# Side-chain recognition between a minibinder and a DUF2237 protein

The starting design is a 63-residue minibinder of four helices, set against a DUF2237 domain-containing protein at a site made mostly of loops.

Target sequence: MGTTNTGAKNVLGGQLECCCTSPMTGFHRDGFCNTGPMDIGRHVVCAQVTAEFLAYTRAQGNDLSTPHPPHFPGLRPGDRWCLCADRWAEALRAGVAPPIVLKATHENALRTIKLEDLMRYAIDAPEREPATN

Starting design: QDIIKKLKKLYKTSPDIAQIITYNILKENPKYYKEIYEFVKKNPKLKKYLKFFELIKKEIEKQ

Predicted starting complex, target first:
């Protein structure tokens, strides 16, 4: 079976889109920030990591820069990766959260992260219409 | 062998990455289940990962 619609929703309520296949991300290594009961870390936030984030999160005990072949490629600034929701939130509180892709961020992220915070860092934020009627 | 020893050390410094690597290892090499599980079980800081071992045991046993 190729890629099929599994019913997973992004934080905008639409179909969860692919985060990245190069590097191949996701808890299941299928490019999607999908999640499930085995995904203890909730790898649901599709983020474009930055040098600042990578340095910060490494200092917090989350080294994403060092490769561990063949299972983890090591990340470089500019790579997209399905981050643990709590690690993104930790970086947000420290002022170093990386940009994210809303359409590729699983709705589960909303359990602990406000949509308005995700929107503020979104690469793909919808254009805002005027609030007037 | 060496990957299991490195994995145990990784649980001390990057436990979320270690958990992902554990998942990949156990899908291909279920024989390491007990060794890794007992290591994780003995460490109170890794308590949140015990549910993963409960679930993957069921998956392994269906193979």
């Amino acid at each position: 079976m190729g890629t099929t619609n599994t019913g997973a929703k992004n934080v905008l309520g639409g179909q969860l889109e692919c985060c990245c296949t190069s590097p191949m991300t996701g808890f299941h290594r299928d490019g999607f920030c999908n999640t499930g009961p085995m995904d203890i870390g909730r790898h649901v936030v599709c983020a474009q990591v930055t040098a600042e984030f990578l340095a910060y999160t490494r200092a917090q005990g989350n080294d994403l820069s060092t490769p561990h072949p063949p299972h983890f490629p090591g990340l470089r600034p500019g790579d997209r990766w399905c981050l643990c929701a709590d690690r993104w939130a930790e970086a947000l509180r420290a002022g170093v959260a990386p940009p994210i892709v809303l359409k590729a961020t699983h709705e589960n992220a909303l359990r602990t992260i406000k949509l308005e915070d995700l929107m503020r860092y979104a690469i793909d934020a919808p254009e805002r219409e005027p609030a007037t009627n | 062998q060496d990957i299991i020893k490195k994995l145990k050390k990784l649980y001390k410094t990057s436990p979320d990455i270690a958990q992902i690597i554990t998942y990949n290892i156990l899908k291909e090499n279920p024989k390491y289940y007990k060794e890794i599980y007992e290591f994780v079980k003995k460490n109170p800081k890794l308590k949140k990962y015990l549910k993963f071992f409960e679930l993957i045991k069921k998956e392994i046993e269906k193979q």

The binder's second helix runs across the site. Its D16 rests on target C84, I17 on target L64 and F72, I20 on target F27 and H43, and I21 on target H71. Binder Q19 hydrogen-bonds to the backbone of target M38, and binder Y23 lies against target F27, H28 and M38. The fourth helix covers target P37, M38 and I40, while L10 of the first helix meets target H68.

All structures and binding outcomes here are computed predictions, not measurements. Each round makes its swaps in the binder, starting from the best design so far.

## Round 1: Position 24

With N to H at position 24, the design is predicted to bind better. The asparagine has no lasting partner, whereas histidine hydrogen-bonds to the backbone of target F27 and lies against target H28 and R29. The ring probably suits this loop by combining a polar group with a flat packing surface. The swap is carried forward.

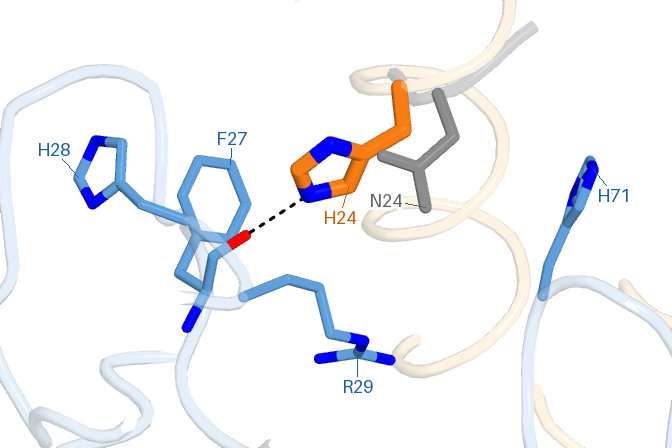
N to H at position 24 beside target F27, H28 and R29, with the old side chain gray, the new one orange and target residues blue. These views use one predicted model apiece and draw its polar contacts as dashes; the text follows the consensus of the predictions, so the two can differ.

## Round 2: Positions 21 and 59

I to L at position 21 comes with E to L at position 59, and predicted affinity increases. Binder L21 keeps the contact with target H71, while binder L59 gives up the glutamate's faint touch on target M38. The gains appear elsewhere: binder I3 reaches target H71, binder T13 forms a backbone hydrogen bond with target D63, and binder D16 forms a salt bridge with target R87. The binder may be settling differently, though neither swap can be credited alone. Both are kept.

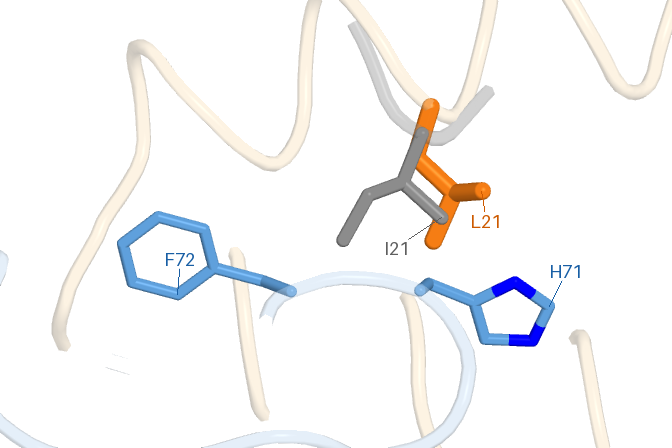
I to L at position 21, with target H71 and F72.

## Round 3: Positions 20 and 48

Combining I to N at position 20 with K to I at position 48 sharply decreases predicted affinity. Binder I20 nestles against target F27, R29 and H43, and asparagine trades this packing for hydrogen bonds to R29 and the F27 backbone. The other swap removes a positive charge near target R87, but that arginine's salt bridge with binder D16 also disappears. Lost packing is a plausible cause, although the swaps are not separated. Neither is kept.

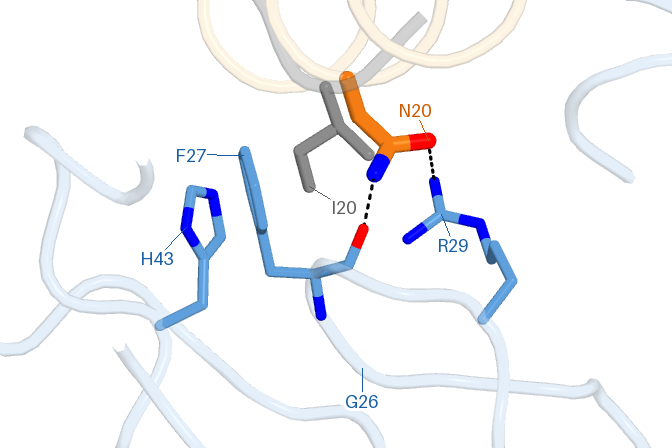
I to N at position 20, among target F27, R29 and H43.

## Round 4: Positions 12 and 19

After K to R at position 12 and Q to E at position 19, the design is predicted to bind far better. Position 12 stays clear of the target. Binder Q19 by now only grazes target I40, but glutamate fits against target F27, I40 and H43 and hydrogen-bonds to the backbone of I40 and G41. Binder D16 also gains a backbone hydrogen bond to target H43.

A carboxylate is a strong acceptor for backbone NH groups, which may outweigh repulsion from nearby target D39. Both swaps enter the best design so far.

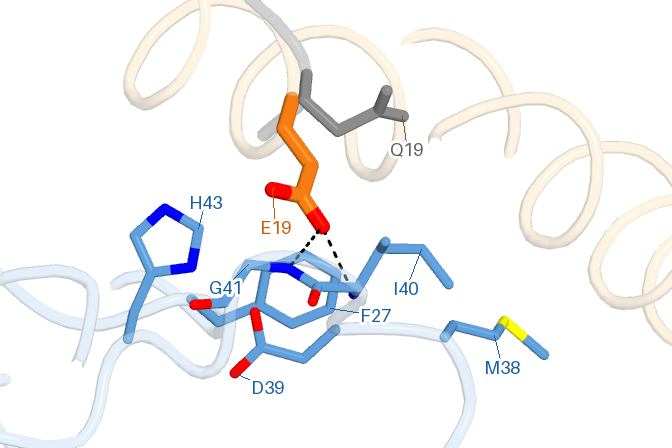
Q to E at position 19, with target F27, D39, I40, G41 and H43.

## Round 5: Positions 19 and 48

E to Q at position 19, paired with K to A at position 48, brings a large decrease in predicted affinity. Glutamine loses the hydrogen bonds to target I40 and G41 and sits only loosely in the site. Position 48 brushes target I40 with either side chain, so the missing carboxylate is the likelier cause. The pair is discarded.

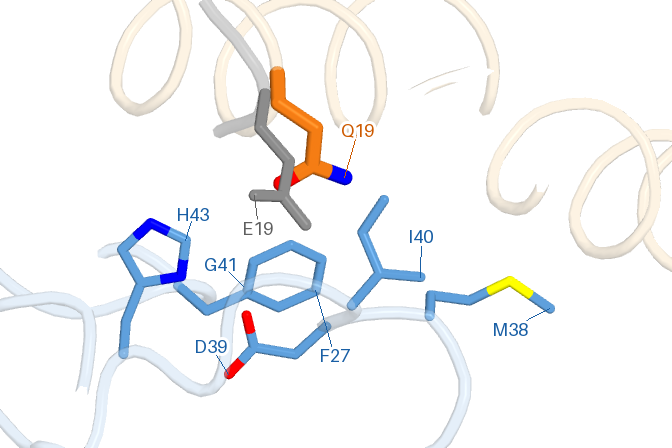
E to Q at position 19, near target F27, I40, G41 and H43.

## Round 6: Positions 16 and 59

D to S at position 16 and L to E at position 59 leave predicted affinity about the same. Serine gives up contact with target C84 and the salt bridge to target R87, but keeps the backbone hydrogen bond to target H43 and adds a bond to target N62, perhaps in compensation. Either residue at position 59 leans on target M38. The best design so far stands.

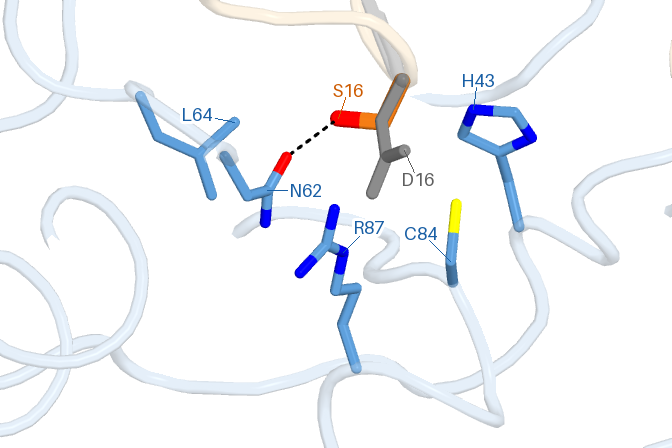
D to S at position 16, with target H43, N62, C84 and R87.

## Round 7: Position 14

Swapping S to A at position 14 makes little difference to predicted binding. The serine's hydrogen bond to the backbone of target D63 gives way to light contact with target G61 and D63. That bond seems to contribute little, possibly because water can replace it. Serine stays.

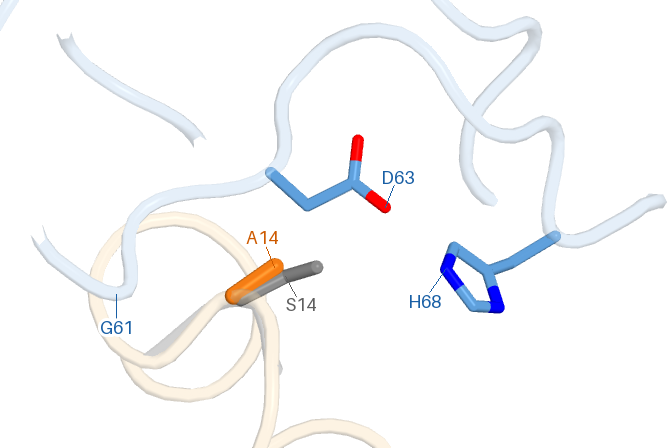
S to A at position 14, beside target G61 and D63.

## Round 8: Positions 10 and 23

The design with L to Q at position 10 and Y to L at position 23 is predicted to bind far worse. Binder Q10 stays against target H68 and adds a hydrogen bond to it. Binder L23 still meets target F27 and M38 but loses H28, and binder S14 shifts its hydrogen bond from target D63 to N62. Leucine may cover this surface less well than an aromatic ring, though the polar residue at position 10 could share the blame. Both swaps are dropped.

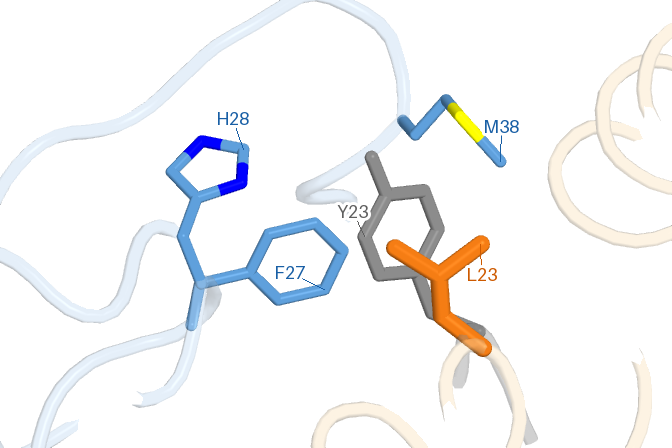
Y to L at position 23, with target F27, H28 and M38.

## Round 9: Positions 37 and 59

With Y to F at position 37 and L to E at position 59, predicted affinity holds roughly level. Neither ring at position 37 engages the target, and glutamate at position 59 lies on target M38 as leucine does, presumably through its methylene groups. Neither swap is adopted.

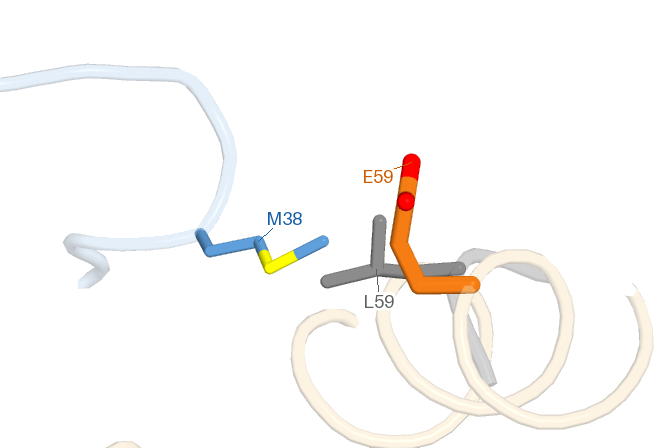
L to E at position 59, next to target M38.

## Round 10: Positions 16 and 23

D to W at position 16 together with Y to W at position 23 greatly decreases predicted affinity. The binder can no longer be placed reliably, so its new contacts are unknown. Tryptophan may be too large for the aspartate's place by target H43, C84 and R87, or for the tyrosine's by target F27, H28 and M38. The pair is set aside.

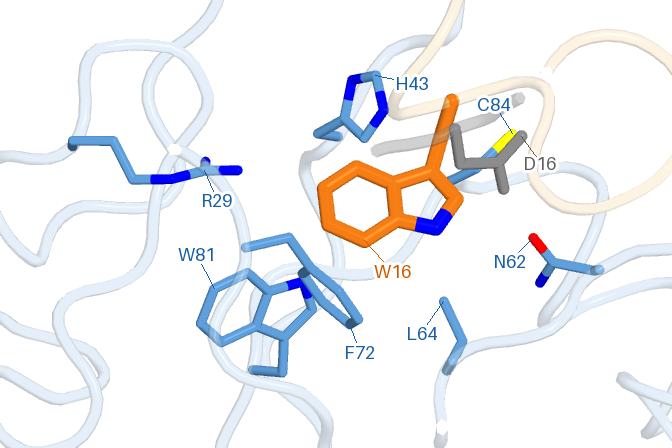
D to W at position 16, among target H43, N62, W81 and C84.

## Round 11: Position 2

D to E at position 2 leaves predicted binding essentially unchanged. The charge is conserved, and neither side chain has a persistent partner on the target. Aspartate remains.

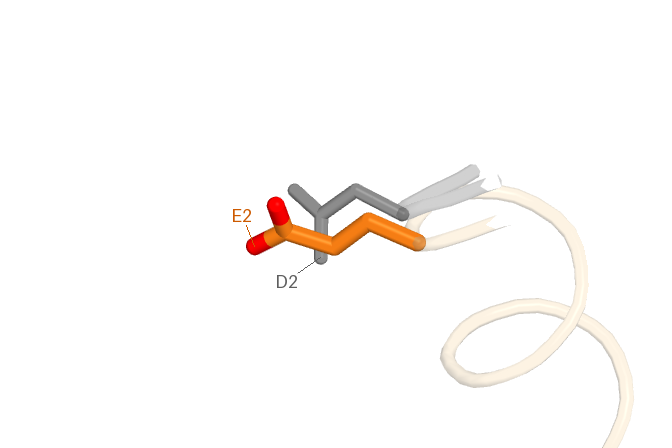
D to E at position 2, with no target residue near enough to be drawn.

## Round 12: Position 16

Made alone, D to S at position 16 is predicted to bind about as well as the best design so far. The backbone bond to target H43 again survives, and a hydrogen bond to target N62 replaces the contacts with target C84 and R87. The salt bridge thus appears replaceable by another short polar interaction. The swap is not carried forward.

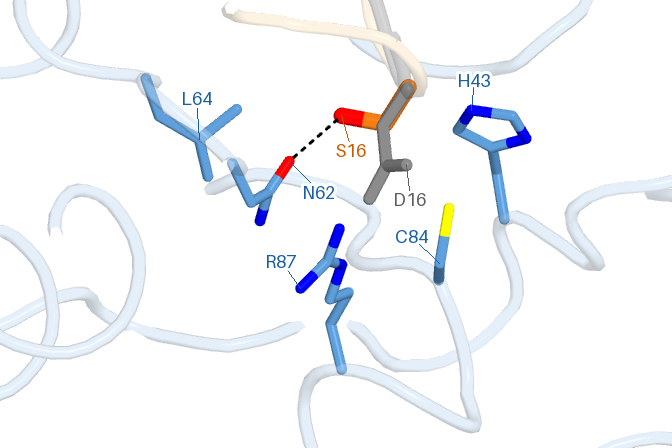
D to S at position 16, near target H43, N62, C84 and R87.

## Round 13: Position 24

On returning H to N at position 24, predicted affinity decreases. Here asparagine keeps the hydrogen bond to the backbone of target F27 and the contact with target R29, but misses target H28. This suggests that histidine's advantage lies partly in ring packing, and histidine is retained.

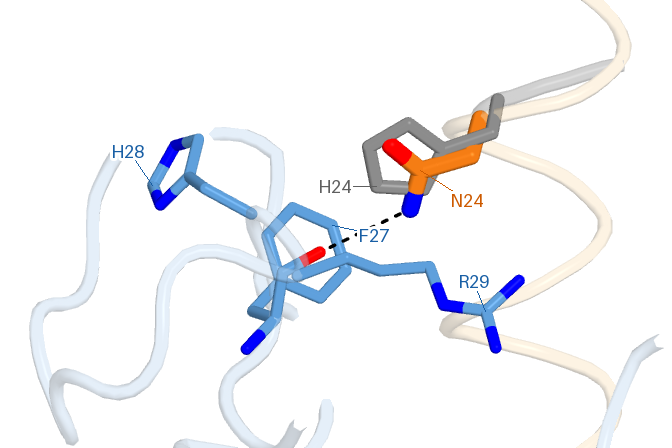
H to N at position 24, with target F27, H28 and R29.

## Round 14: Position 16

D to M at position 16 gives a design predicted to bind much worse. Its placement is too uncertain for contacts to explain the loss. A long nonpolar chain plausibly fits badly where aspartate sits by target C84 and pairs with target R87. The swap is rejected.

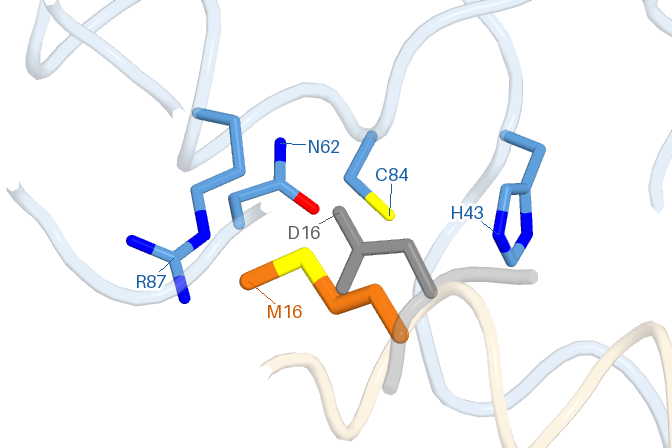
D to M at position 16, beside target H43, N62, C84 and R87.

## Round 15: Position 16

With D to P at position 16, predicted affinity decreases steeply. Again no dependable arrangement of the complex emerges. Proline constrains the backbone, lacks an amide hydrogen and offers no polar side chain to target R87 or N62, any of which might matter. Aspartate stays.

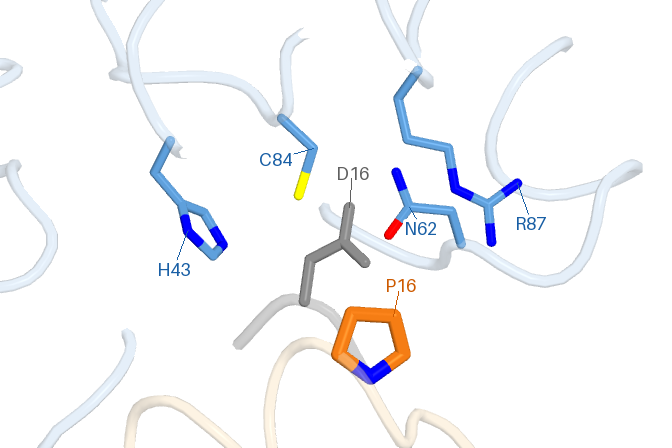
D to P at position 16, with target H43, N62, C84 and R87.

## Round 16: Positions 16 and 56

D to G at position 16 accompanies I to V at position 56, and the design is predicted to bind far worse. The modelled complex is too uncertain to read. Glycine removes the polar side chain and may loosen the second helix, while valine shortens a residue that rests on target M38. Their effects cannot be separated, and neither is kept.

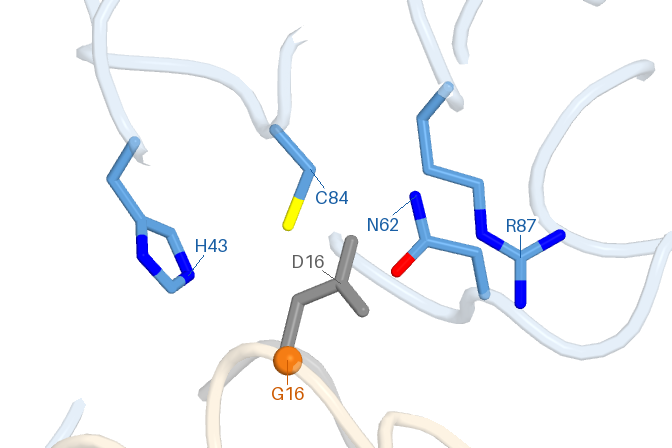
D to G at position 16, near target H43, N62, C84 and R87.

## Round 17: Positions 10 and 14

L to V at position 10 and S to N at position 14 produce a large decrease in predicted affinity. Valine still meets target H68, while asparagine bonds to target N62 in place of the D63 backbone. Binder T13 loses its backbone bond to target D63, and binder D16 loses its links to target H43 and R87. The larger loop residue may displace its neighbours, though valine could contribute. Both swaps are discarded.

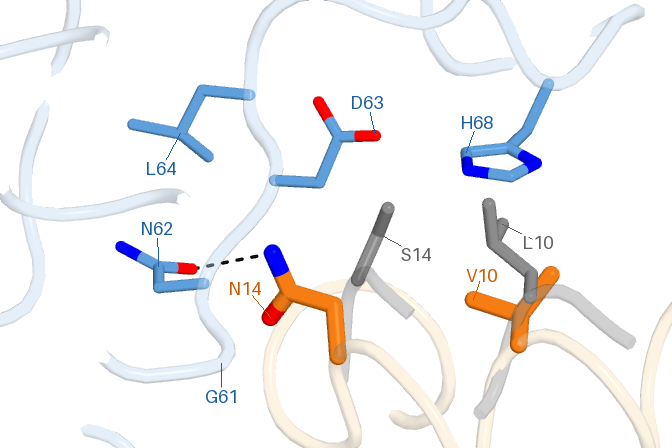
S to N at position 14 and L to V at position 10, with target N62, D63 and H68.

## Round 18: Position 19

After E to N at position 19, the design is predicted to bind worse. Asparagine merely skims target I40, losing the backbone hydrogen bonds to I40 and G41 and the packing with target F27 and H43. Together with the glutamine results, this suggests that the site favors both glutamate's reach and its charge. Glutamate remains.

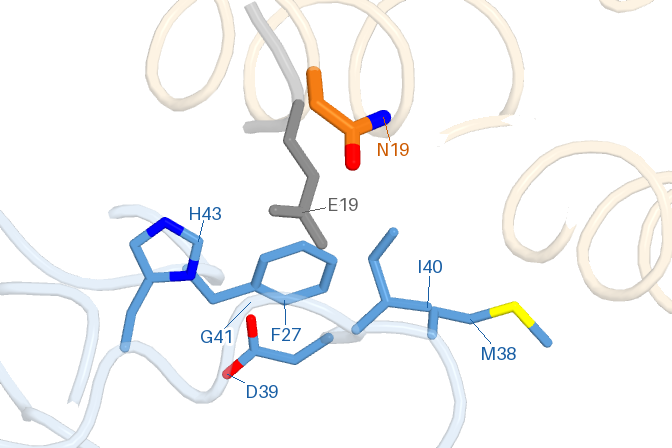
E to N at position 19, among target F27, I40, G41 and H43.

## Round 19: Positions 20 and 21

I to T at position 20 with L to M at position 21 leaves predicted affinity about where it was. Threonine keeps contact with target F27 and R29 and hydrogen-bonds to target H43, while methionine takes leucine's place on target H71. Unlike asparagine, threonine shares isoleucine's beta branching, which may preserve the fit. Neither swap is adopted.

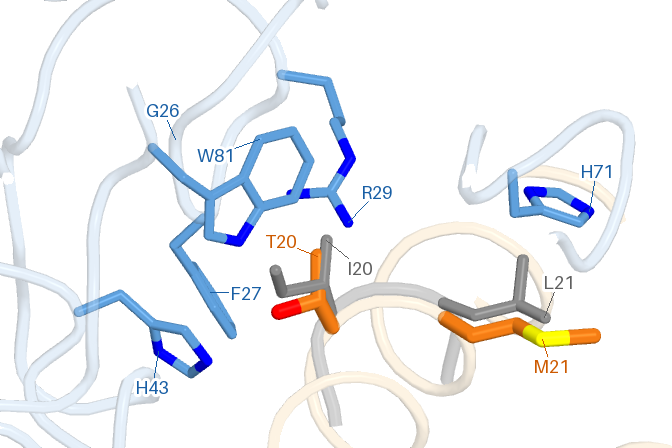
I to T at position 20 and L to M at position 21, with target F27, R29, H43 and H71.

## The final design

The best design overall comes from round 4 and is predicted to bind far better than the start, with a confidently modelled interface. It carries K to R at position 12, Q to E at position 19, I to L at position 21, N to H at position 24 and E to L at position 59.

Final sequence: QDIIKKLKKLYRTSPDIAEILTYHILKENPKYYKEIYEFVKKNPKLKKYLKFFELIKKLIEKQ

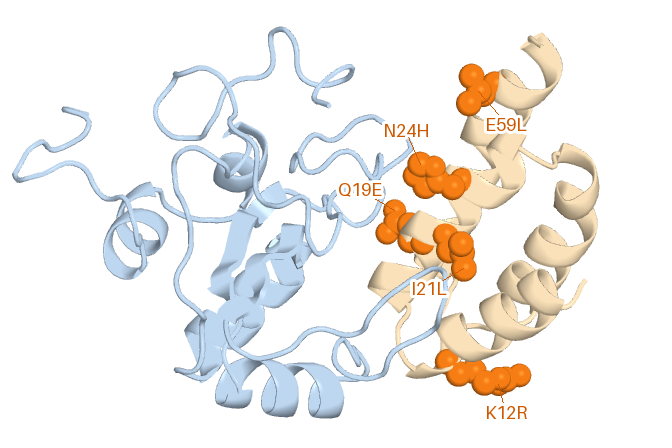
The whole final complex, with the target pale blue, the binder pale orange and side chains that differ from the start as orange spheres.

## What this target wants from a binder

The predictions favor a second helix that matches the target's loops with both hydrogen bonds and packing. They favor glutamate at binder position 19, reaching the backbone of target I40 and G41, and histidine at position 24, against target F27, H28 and R29. Position 16 calls for a short polar side chain, aspartate or serine. Position 20 accepts branched isoleucine or threonine, and position 21 a nonpolar chain against target H71. Tyrosine at position 23 and leucine at position 10 are worth keeping, though the evidence comes only from paired swaps.

Nonpolar contacts surround this core. Binder I17 sits against target L64, F72 and W81, and binder Y49, F52, L55 and I56 cover target P37, M38 and I40, although none is tested alone. Binder positions 2, 37 and 59 tolerate the swaps tried.

The predictions argue against methionine or proline at binder position 16 and asparagine at positions 19 and 24. Paired swaps add more tentative warnings against tryptophan or glycine at position 16, glutamine at position 19, asparagine at position 20, and asparagine in place of a small serine or alanine at position 14. An added hydrogen bond is not enough in itself: predicted affinity fares best when the surrounding packing is kept as well.